# Reading a minibinder's interface with a sulfotransferase domain protein

Target, a sulfotransferase domain-containing protein from a Marinimicrobia bacterium (possibly just one domain): MENMKLTSPLIVTGMHRSGTTLLVKILEKNGVFFGAYQDNNSESIFFQRLNRWLISFNNSYWDNPKSFDTLDNINLDFLISKCNRTIQNKILTLYYFGLKNIFLNNSFSSYDLPWGWKDPLNTFTLDIWSKIFPCISIINIVRNPIDVSCSLINRQSKMKSHDLKSLKKYFNSLVPILSINKGAVFRSFEINTIDDCLILYKKYQDKIKLNNLKNIKQINIKYEDLVNNTEDELIKIYSFCGINNFNLKQDSKLIDKNIANKYNNLDISFDSKLLDLISYDK

Starting design, an 87-residue minibinder: MSEFIKELLKGMPATGDDDDEFEDALKKYMDALDDDDDLDGLSEKQKLEHFMIDLLEAIQEAKDAGDEEIAEKAAKLYMKALEKRKQ

Backbone model:
Amino acid sequence: MENMKLTSPLIVTGMHRSGTTLLVKILEKNGVFFGAYQDNNSESIFFQRLNRWLISFNNSYWDNPKSFDTLDNINLDFLISKCNRTIQNKILTLYYFGLKNIFLNNSFSSYDLPWGWKDPLNTFTLDIWSKIFPCISIINIVRNPIDVSCSLINRQSKMKSHDLKSLKKYFNSLVPILSINKGAVFRSFEINTIDDCLILYKKYQDKIKLNNLKNIKQINIKYEDLVNNTEDELIKIYSFCGINNFNLKQDSKLIDKNIANKYNNLDISFDSKLLDLISYDK
Amino acid sequence: MSEFIKELLKGMPATGDDDDEFEDALKKYMDALDDDDDLDGLSEKQKLEHFMIDLLEAIQEAKDAGDEEIAEKAAKLYMKALEKRKQ
């Protein structure tokens, strides 16, 4: 059998805490399918698990990601082969299309409606997905590095109270160590200060700049522009996605304008030289 | 998680009250899910659907390995989950 050409996904990416969830909700309302099973951040469980597997094979985590550009061809071919087998597996793809797909028989080769997935890790795993899907469209959303850093530190502080209970349950379970790859550690040991967050932000920014050099259909959206110039930015996004039937006023109501530049007025300690290296147009 | 399901199935008696065994297996699965922050966003119906997909994986893997007892246990749990989903 000749291999059917894979359909073209819309890949949403951006660093953690940059507004990617909001973008997914807007696009879903306008007819883009982002998977039947999503976590609380609107990340497809199917592609989230694949991305986590990919970065773990590259000795990386969400808080210390690495580019795949330096992998040798044997390891690269292995990753591509495993991802291809997974996205063509009729049972495993139920985690994307939903259990009812047993009867509907949708596949990534046959699904002819707008579809995609969101994961901040797409920033790095694009090196793999771009070799698998022939026509990818990318929306990358960026946000003020101080706002991202503050939001990330706040998320970390809320996760701290669960660490001991989670570890005890691991040791009492038949699946103790094997659950680590599912993100069982709720708090990063690498992310403790705003400086740590800025260093991580710089890694994402550098990878986005490299991705922009690739010959791939993509658009870069500033979160602050989406919040402050909502209708103009939505028109750009819908034009990029080929969405022609939309209601700007209704869609604009999904956006909370109070969160842009939320942390500008806080007295926050950080190394100003790190922020200078990031060069974000405020 | 086919490995988690396979261990769960090995611990089940070959015969017994199918309803009690289903509820115990589902409870163990749901307890394991509670430790996985990734799945917090799923509704109870979606969590049941995840369980059913894991069982389909387990059935296929058991059949490929020639383990008819495990395949039969997983199939029984799947049919019970299907009944529960329709409710």
């Amino acid at each position: 059998m000749e291999n059917m050409k894979l359909t073209s996904p819309l890949i949403v990416t951006g660093m953690h805490r940059s507004g990617t969830t909001l973008l997914v909700k807007i696009l879903e309302k306008n007819g883009v399918f982002f998977g039947a099973y999503q976590d609380n951040n609107s990340e497809s469980i199917f592609f989230q698990r694949l991305n986590r597997w990919l970065i773990s094979f590259n000795n990386s985590y969400w808080d210390n990601p690495k580019s795949f550009d330096t992998l040798d061809n044997i390891n690269l071919d292995f990753l591509i082969s495993k991802c291809n087998r997974t996205i063509q597996n009729k049972i495993l793809t139920l985690y994307y299309f939903g259990l009812k797909n047993i009867f509907l028989n949708n596949s990534f080769s046959s699904y002819d409606l707008p579809w995609g997935w969101k994961d901040p890790l797409n920033t790095f795993t694009l090196d793999i997905w771009s070799k698998i899907f022939p026509c990818i469209s990318i929306i990358n959303i960026v946000r003020n590095p101080i706002d991202v850093s503050c939001s990330l530190i706040n998320r970390q502080s809320k996760m701290k109270s669960h660490d001991l209970k989670s570890l005890k349950k691991y040791f009492n379970s038949l699946v103790p160590i094997l659950s680590i790859n599912k993100g069982a550690v709720f708090r990063s040991f690498e992310i403790n200060t705003i400086d740590d967050c800025l260093i991580l932000y710089k890694k994402y920014q550098d990878k986005i700049k490299l991705n922009n050099l690739k010959n791939i259909k993509q658009i870069n959206i500033k979160y602050e522009d989406l919040v402050n110039n909502t209708e103009d930015e939505l028109i750009k996004i819908y034009s990029f996605c080929g969405i022609n039937n939309f209601n700007l006023k209704q869609d604009s109501k999904l956006i909370d304008k109070n969160i842009a530049n939320k942390y500008n007025n806080l007295d926050i300690s950080f190394d100003s030289k790190l922020l200078d290296l990031i060069s974000y147009d405020k | 998680m086919s490995e988690f399901i396979k261990e769960l199935l090995k611990g089940m008696p070959a015969t017994g009250d199918d309803d009690d065994e289903f509820e115990d297996a589902l409870k163990k699965y749901m307890d394991a899910l509670d430790d996985d922050d990734d799945l917090d966003g799923l509704s109870e119906k979606q969590k049941l659907e995840h369980f059913m997909i894991d069982l389909l994986e387990a059935i296929q893997e058991a059949k490929d390995a020639g383990d008819e007892e495990i395949a039969e246990k997983a199939a029984k749990l799947y049919m019970k989950a299907l009944e529960k989903r329709k409710q």

The target site spans a loop from Ala36 to Asn40 and helical residues including Ile45, Arg49, Arg52, Ile91, Leu94, Tyr95, Leu99 and Ile102. All structures and binding outcomes here are computed, not measured. Each design edits the best design so far and is compared with it. Edited residues are always the binder's.

## The rim and the binder's acidic loop

Q: Asp35 grazes target Lys169, and Gln60 rests on target Ile91. What does Asp35→Ser/Gln60→Asn do?

A: Predicted affinity is about the same, and the starting design stays. Ser35 meets target Tyr170, while Asn60 still reaches target Ile91, suggesting that a shorter amide suffices there.

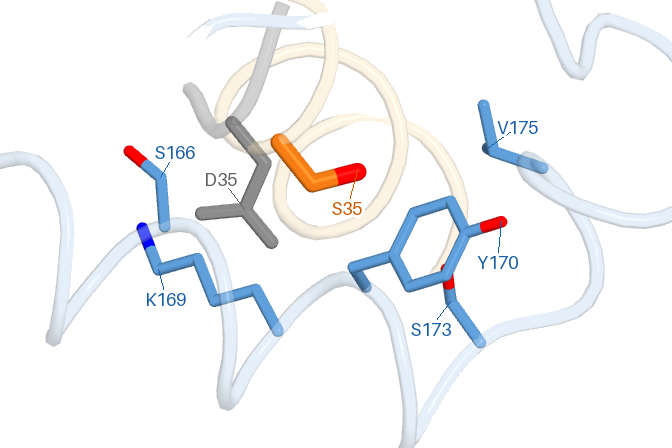
Asp35→Ser near target Lys169 and Tyr170, with the old side chain gray, the new one orange and target residues blue. Dashes in these pictures mark polar contacts in a single prediction; the description keeps to bonds found in a majority of the models.

Q: Met1 brushes target Tyr95 and Val175, and Glu7 has no steady partner. How does Met1→Trp/Glu7→Trp fare?

A: Predicted affinity is lower. Trp1 only skims target Arg49 and Leu178, and Trp7 lies against target Leu174. These contacts do not explain the loss.

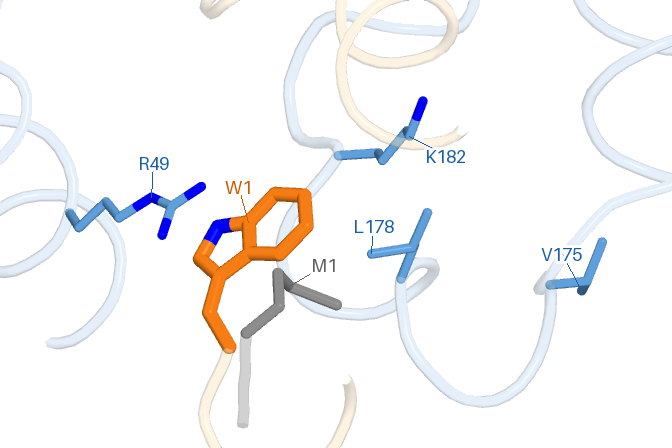
Met1→Trp with target Arg49, Val175 and Leu178.

Q: In the binder's loop, Asp37 makes no lasting contact, and Gly41 grazes target Gln38 and Asn40. What follows from Asp37→Met/Gly41→Leu?

A: Predicted affinity is much lower. Met37 reaches target Met159 and Leu41 meets target Asn40, but the binder shifts. Its Leu42 leaves target Tyr37, and its Gln46 loses a hydrogen bond to the target Ala36 backbone. The added bulk may dislodge the loop.

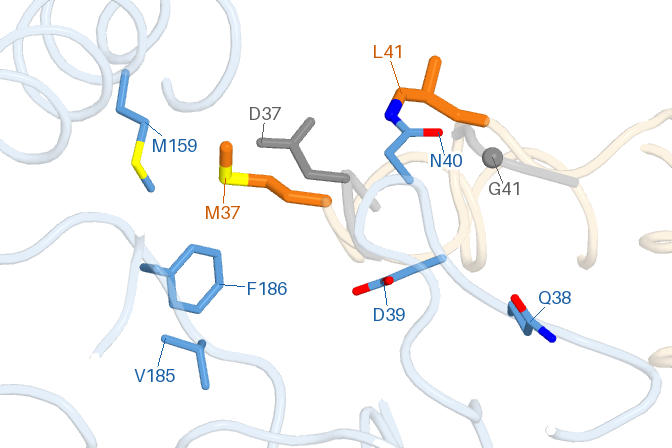
Asp37→Met/Gly41→Leu with target Gln38, Asp39, Asn40 and Met159.

Q: Gly41 lightly touches that same target loop, while Glu68 in helix 4 has no steady partner. What about Gly41→Ala/Glu68→Lys?

A: Predicted affinity is higher, making this the best design so far. Ala41 nestles against target Asp39 and Asn40, and Lys68 makes no lasting contact. A methyl group plausibly fills a small gap, though the charge reversal could also contribute.

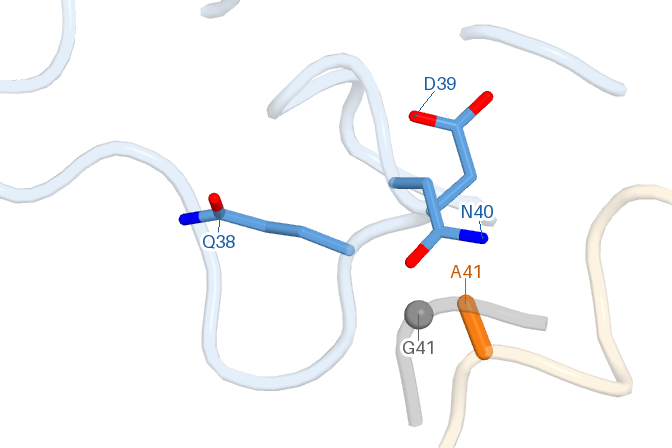
Gly41→Ala beside target Gln38, Asp39 and Asn40.

## Around target Tyr37 and Leu99

Q: Ala32 has no steady partner. Gln46 lies on target Tyr37 and hydrogen-bonds to the target Ala36 backbone. What does Ala32→Leu/Gln46→Met do?

A: The pair gives much lower predicted affinity. Leu32 skims target Lys169 and Ile180. Met46 stays on target Tyr37, but the hydrogen bond goes, probably a real cost of losing the amide. The binder also shifts, breaking its Asp38 salt bridge to target Arg49.

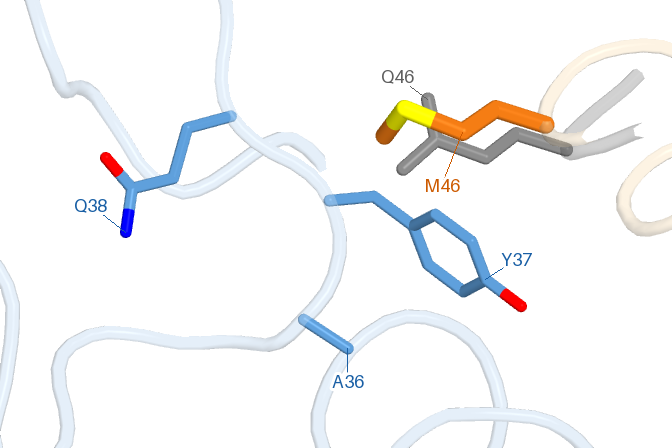
Gln46→Met with target Ala36, Tyr37 and Gln38.

Q: Phe4 rests on target Val175, and Arg85 on target Leu99. How does Phe4→Leu/Arg85→Tyr compare?

A: Predicted affinity is higher, and both edits are carried forward. Leu4 has no steady contact, Tyr85 lies on target Leu99, and a shift brings binder Ile53 onto that leucine too. A ring may suit this nonpolar spot better than a charged chain, but neither edit is tested alone.

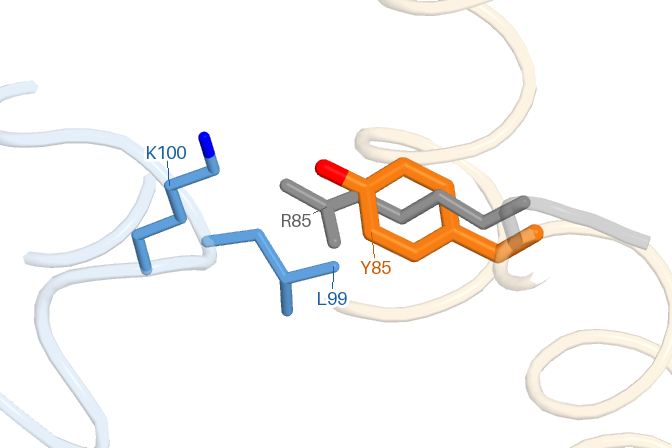
Arg85→Tyr beside target Leu99 and Lys100.

Q: Asp35 now forms a salt bridge with target Lys169, and Met52 touches target Leu99. What comes of Asp35→Trp/Met52→Phe?

A: Predicted affinity is far lower. Trp35 trades the bridge for packing on target Lys160, Lys169, Tyr170, Val175 and Val185, and helix 1 gains contacts. Phe52 keeps target Leu99, but binder Tyr85 loses it and binder Leu56 leaves target Ile102. Gains at the rim apparently cannot repay a disturbed hydrophobic patch.

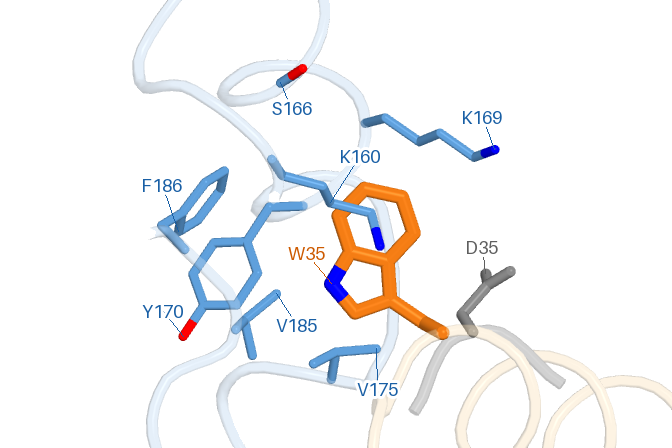
Asp35→Trp among target Lys160, Lys169, Tyr170, Val175 and Val185.

Q: Ala32 lacks a steady contact, and Tyr85 sits on target Leu99. What happens with Ala32→Glu/Tyr85→Asp?

A: This design has lower predicted affinity. Glu32 just reaches target Lys169, and Asp85 hardly meets target Leu99. The binder shifts, gaining helix 1 contacts but pulling its Leu56 off target Ile102. Short, charged aspartate probably covers a leucine less well than tyrosine or arginine.

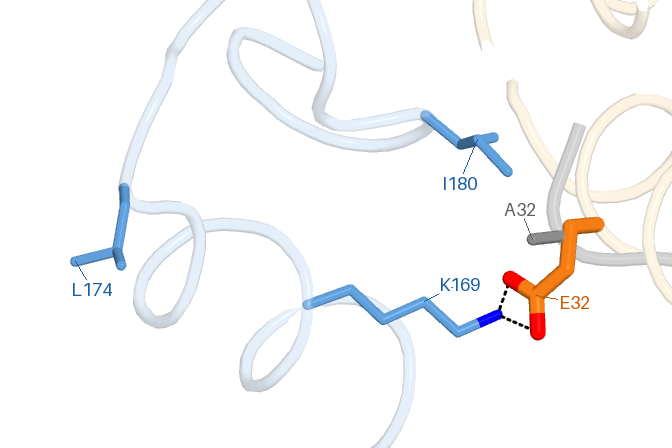
Ala32→Glu with target Lys169, Leu174 and Ile180.

## Helix 3 against target Tyr95 and Tyr37

Q: Leu4 has no steady partner, while Asp54 hydrogen-bonds to target Tyr95 through both side chain and backbone. What does Leu4→Val/Asp54→Trp do?

A: Predicted affinity is lower. Val4 finds no partner either, and Trp54 keeps only the backbone bond. The binder moves, and its Asp36 loses a salt bridge to target Arg49. The lost polar contacts are a likely cause.

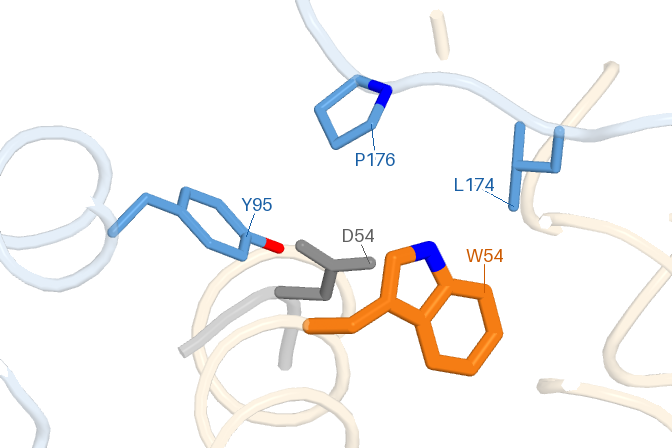
Asp54→Trp with target Tyr95, Leu174 and Pro176.

Q: Leu39 leans on target Ile45, and His50 on target Tyr37 and Tyr95. How does Leu39→Asp/His50→Asn fare?

A: Predicted affinity is far lower, and the binder cannot be placed reliably, so its new contacts are unknown. Removing a nonpolar side chain and a ring plausibly weakens packing in both places, but their shares cannot be separated.

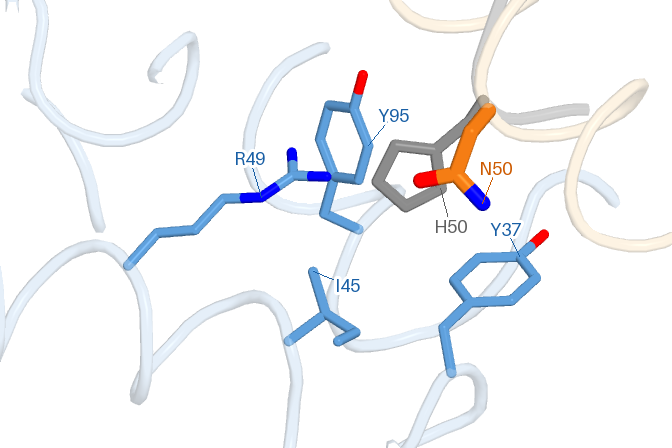
His50→Asn with target Tyr37, Ile45 and Tyr95.

Q: Ile5 makes no lasting contact, and His50 touches target Tyr37 and Tyr95. What follows from Ile5→Leu/His50→Tyr?

A: Predicted affinity is higher, and this becomes the best design so far. Leu5 has no steady contact, while Tyr50 meets both target tyrosines. The larger ring probably packs more fully against them, although an indirect effect of Leu5 remains possible.

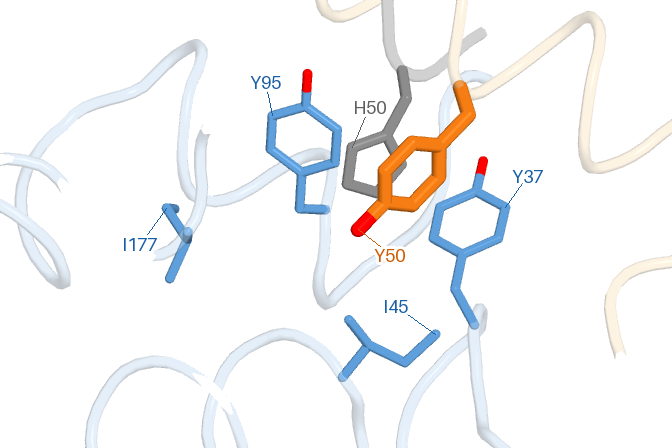
His50→Tyr with target Tyr37, Ile45 and Tyr95.

Q: Asp37 grazes target Asn40. Glu49 hydrogen-bonds to target Tyr37 and packs against it and target Leu99. What about Asp37→Tyr/Glu49→Phe?

A: Predicted affinity is much lower, and no dependable binding arrangement emerges. Phenylalanine cannot supply glutamate's hydrogen bond, which may matter, but so may the bulkier loop residue.

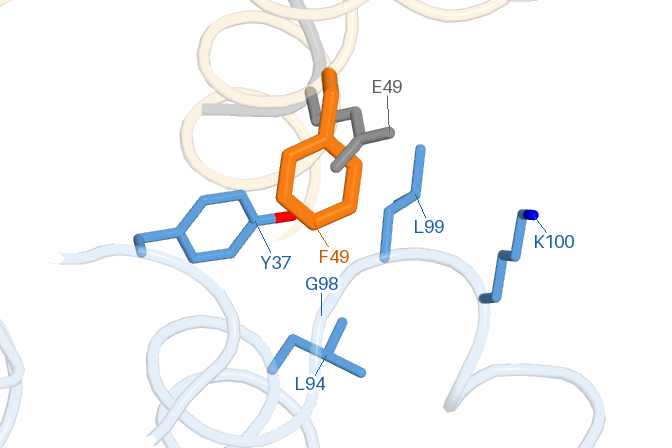
Glu49→Phe, overlaid on the earlier design's pose, with target Tyr37, Leu94 and Leu99.

Q: Ala32 has no steady partner, and Glu49 bonds to target Tyr37 beside target Leu99. What does Ala32→Arg/Glu49→Met do?

A: Again predicted affinity is far lower, with the binder's placement uncertain. Methionine is long and flexible like glutamate, so the missing carboxylate seems a likelier problem than size. Arg32 may also play a part.

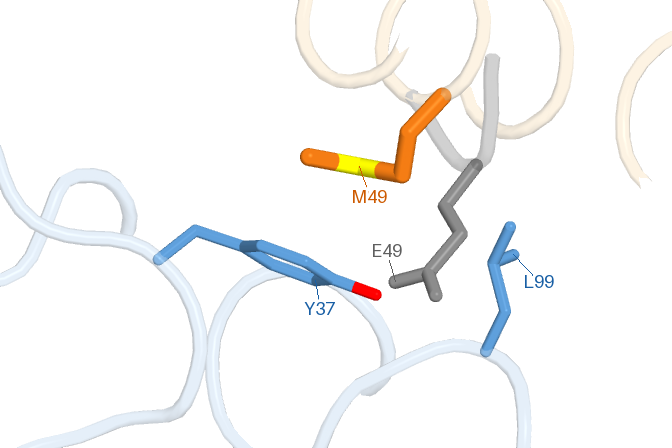
Glu49→Met with target Tyr37 and Leu99.

Q: Leu33 makes no lasting contact, while Glu49 touches target Tyr37 and Leu99. How does Leu33→Trp/Glu49→Ile compare?

A: It brings much lower predicted affinity. Trp33 lies on target Arg49, and Ile49 touches target Tyr37 without the hydrogen bond. The shifted binder gains polar contacts elsewhere, but its Asp38 leaves target Arg52 and its Leu39 leaves target Ile45. Every nonpolar replacement of Glu49 accompanies a large loss, suggesting that its hydrogen bond helps seat the binder.

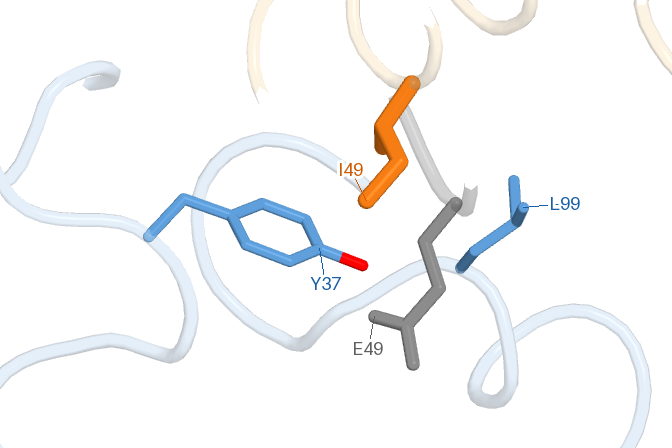
Glu49→Ile with target Tyr37 and Leu99.

## Around target Ile45 and Arg49

Q: Lys45 has no steady partner, and Tyr50 lies against target Tyr37 and Tyr95. What comes of Lys45→Glu/Tyr50→Phe?

A: Predicted affinity is essentially unchanged, so neither edit is kept. Glu45 finds no partner. With a shift in the binder, Phe50 holds both tyrosines and adds target Ile45. The ring seems to matter more than the hydroxyl.

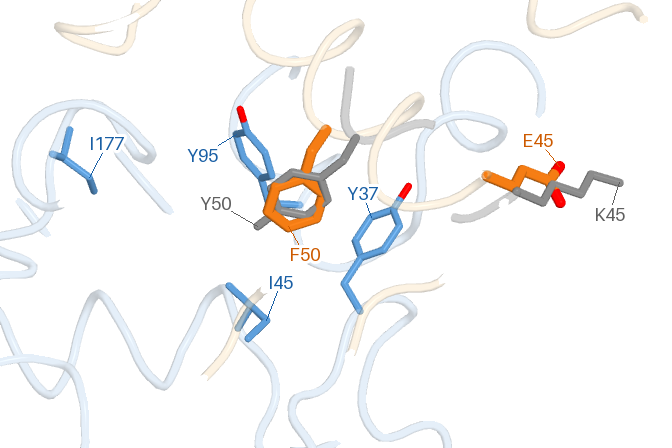
Lys45→Glu/Tyr50→Phe with target Tyr37, Ile45 and Tyr95.

Q: Leu33, in helix 2, lacks a steady contact, and Tyr50 meets target Tyr37 and Tyr95. What happens with Leu33→Pro/Tyr50→Phe?

A: Predicted affinity is far lower. Phe50 has the same partners as in the previous design, and Pro33 touches target Tyr170. The binder shifts, gaining contacts near its N-terminus while its Leu56 leaves target Ile102. Since Phe50 is tolerated in that previous design, the likely cause is proline distorting helix 2.

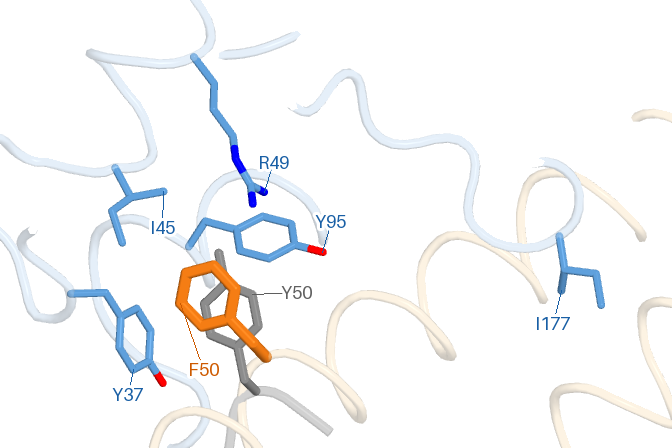
Tyr50→Phe with target Tyr37, Ile45, Arg49 and Tyr95.

Q: Leu33 has no steady partner. Asp38 forms salt bridges with target Arg49 and Arg52, though it sits near the like-charged target Asp39. What does Leu33→Lys/Asp38→Leu do?

A: Predicted affinity is lower. Lys33 puts a positive charge near target Arg49. Leu38 packs on target Ile45 and Arg49, while binder Leu39 loses that isoleucine. Binder Glu57 gains a hydrogen bond to target Tyr95, but the lost bridges and added repulsion probably outweigh it.

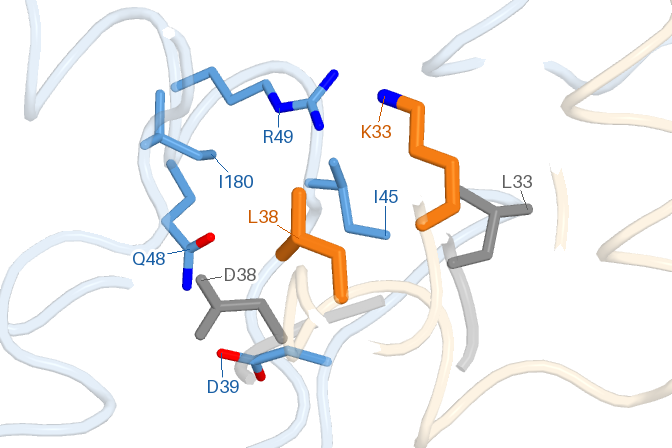
Leu33→Lys/Asp38→Leu, with the old binder overlaid on the new pose, near target Asp39, Ile45 and Arg49.

## The whole interface

The best design overall carries Phe4→Leu/Ile5→Leu/Gly41→Ala/His50→Tyr/Glu68→Lys/Arg85→Tyr. Its predicted affinity is much higher than the starting design's, and its interface is modelled with confidence.

Final sequence: MSELLKELLKGMPATGDDDDEFEDALKKYMDALDDDDDLDALSEKQKLEYFMIDLLEAIQEAKDAGDKEIAEKAAKLYMKALEKYKQ

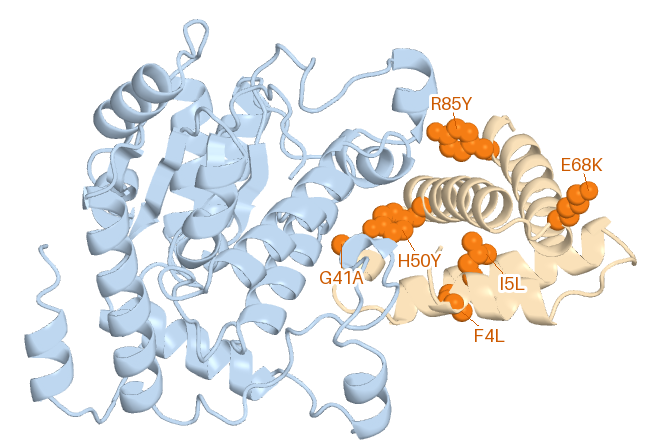
The final complex, with the target pale blue, the binder pale orange and side chains that differ from the start as orange spheres.

Binder helix 3 carries most of the interface. The predictions favor an aromatic ring, tyrosine or phenylalanine, at binder position 50 against target Tyr37 and Tyr95. Around it they favor hydrogen-bonding residues: binder Gln46 for the target Ala36 backbone, Glu49 for target Tyr37 and, less certainly, Asp54 for target Tyr95. Binder Met52, Ile53, Leu56 and Tyr85 provide nonpolar cover for the patch formed by target Leu94, Leu99 and Ile102.

In the binder's loop, the predictions favor acidic Asp36 and Asp38 facing the target's arginines, leucines at 39 and 42 against target Ile45 and Tyr37, and a small alanine at 41. They disfavor replacing polar anchors with nonpolar side chains, putting proline in helix 2, placing positive charge near target Arg49, and adding rim bulk at the expense of central contacts. Because the edits come in pairs, each single-residue preference remains an inference.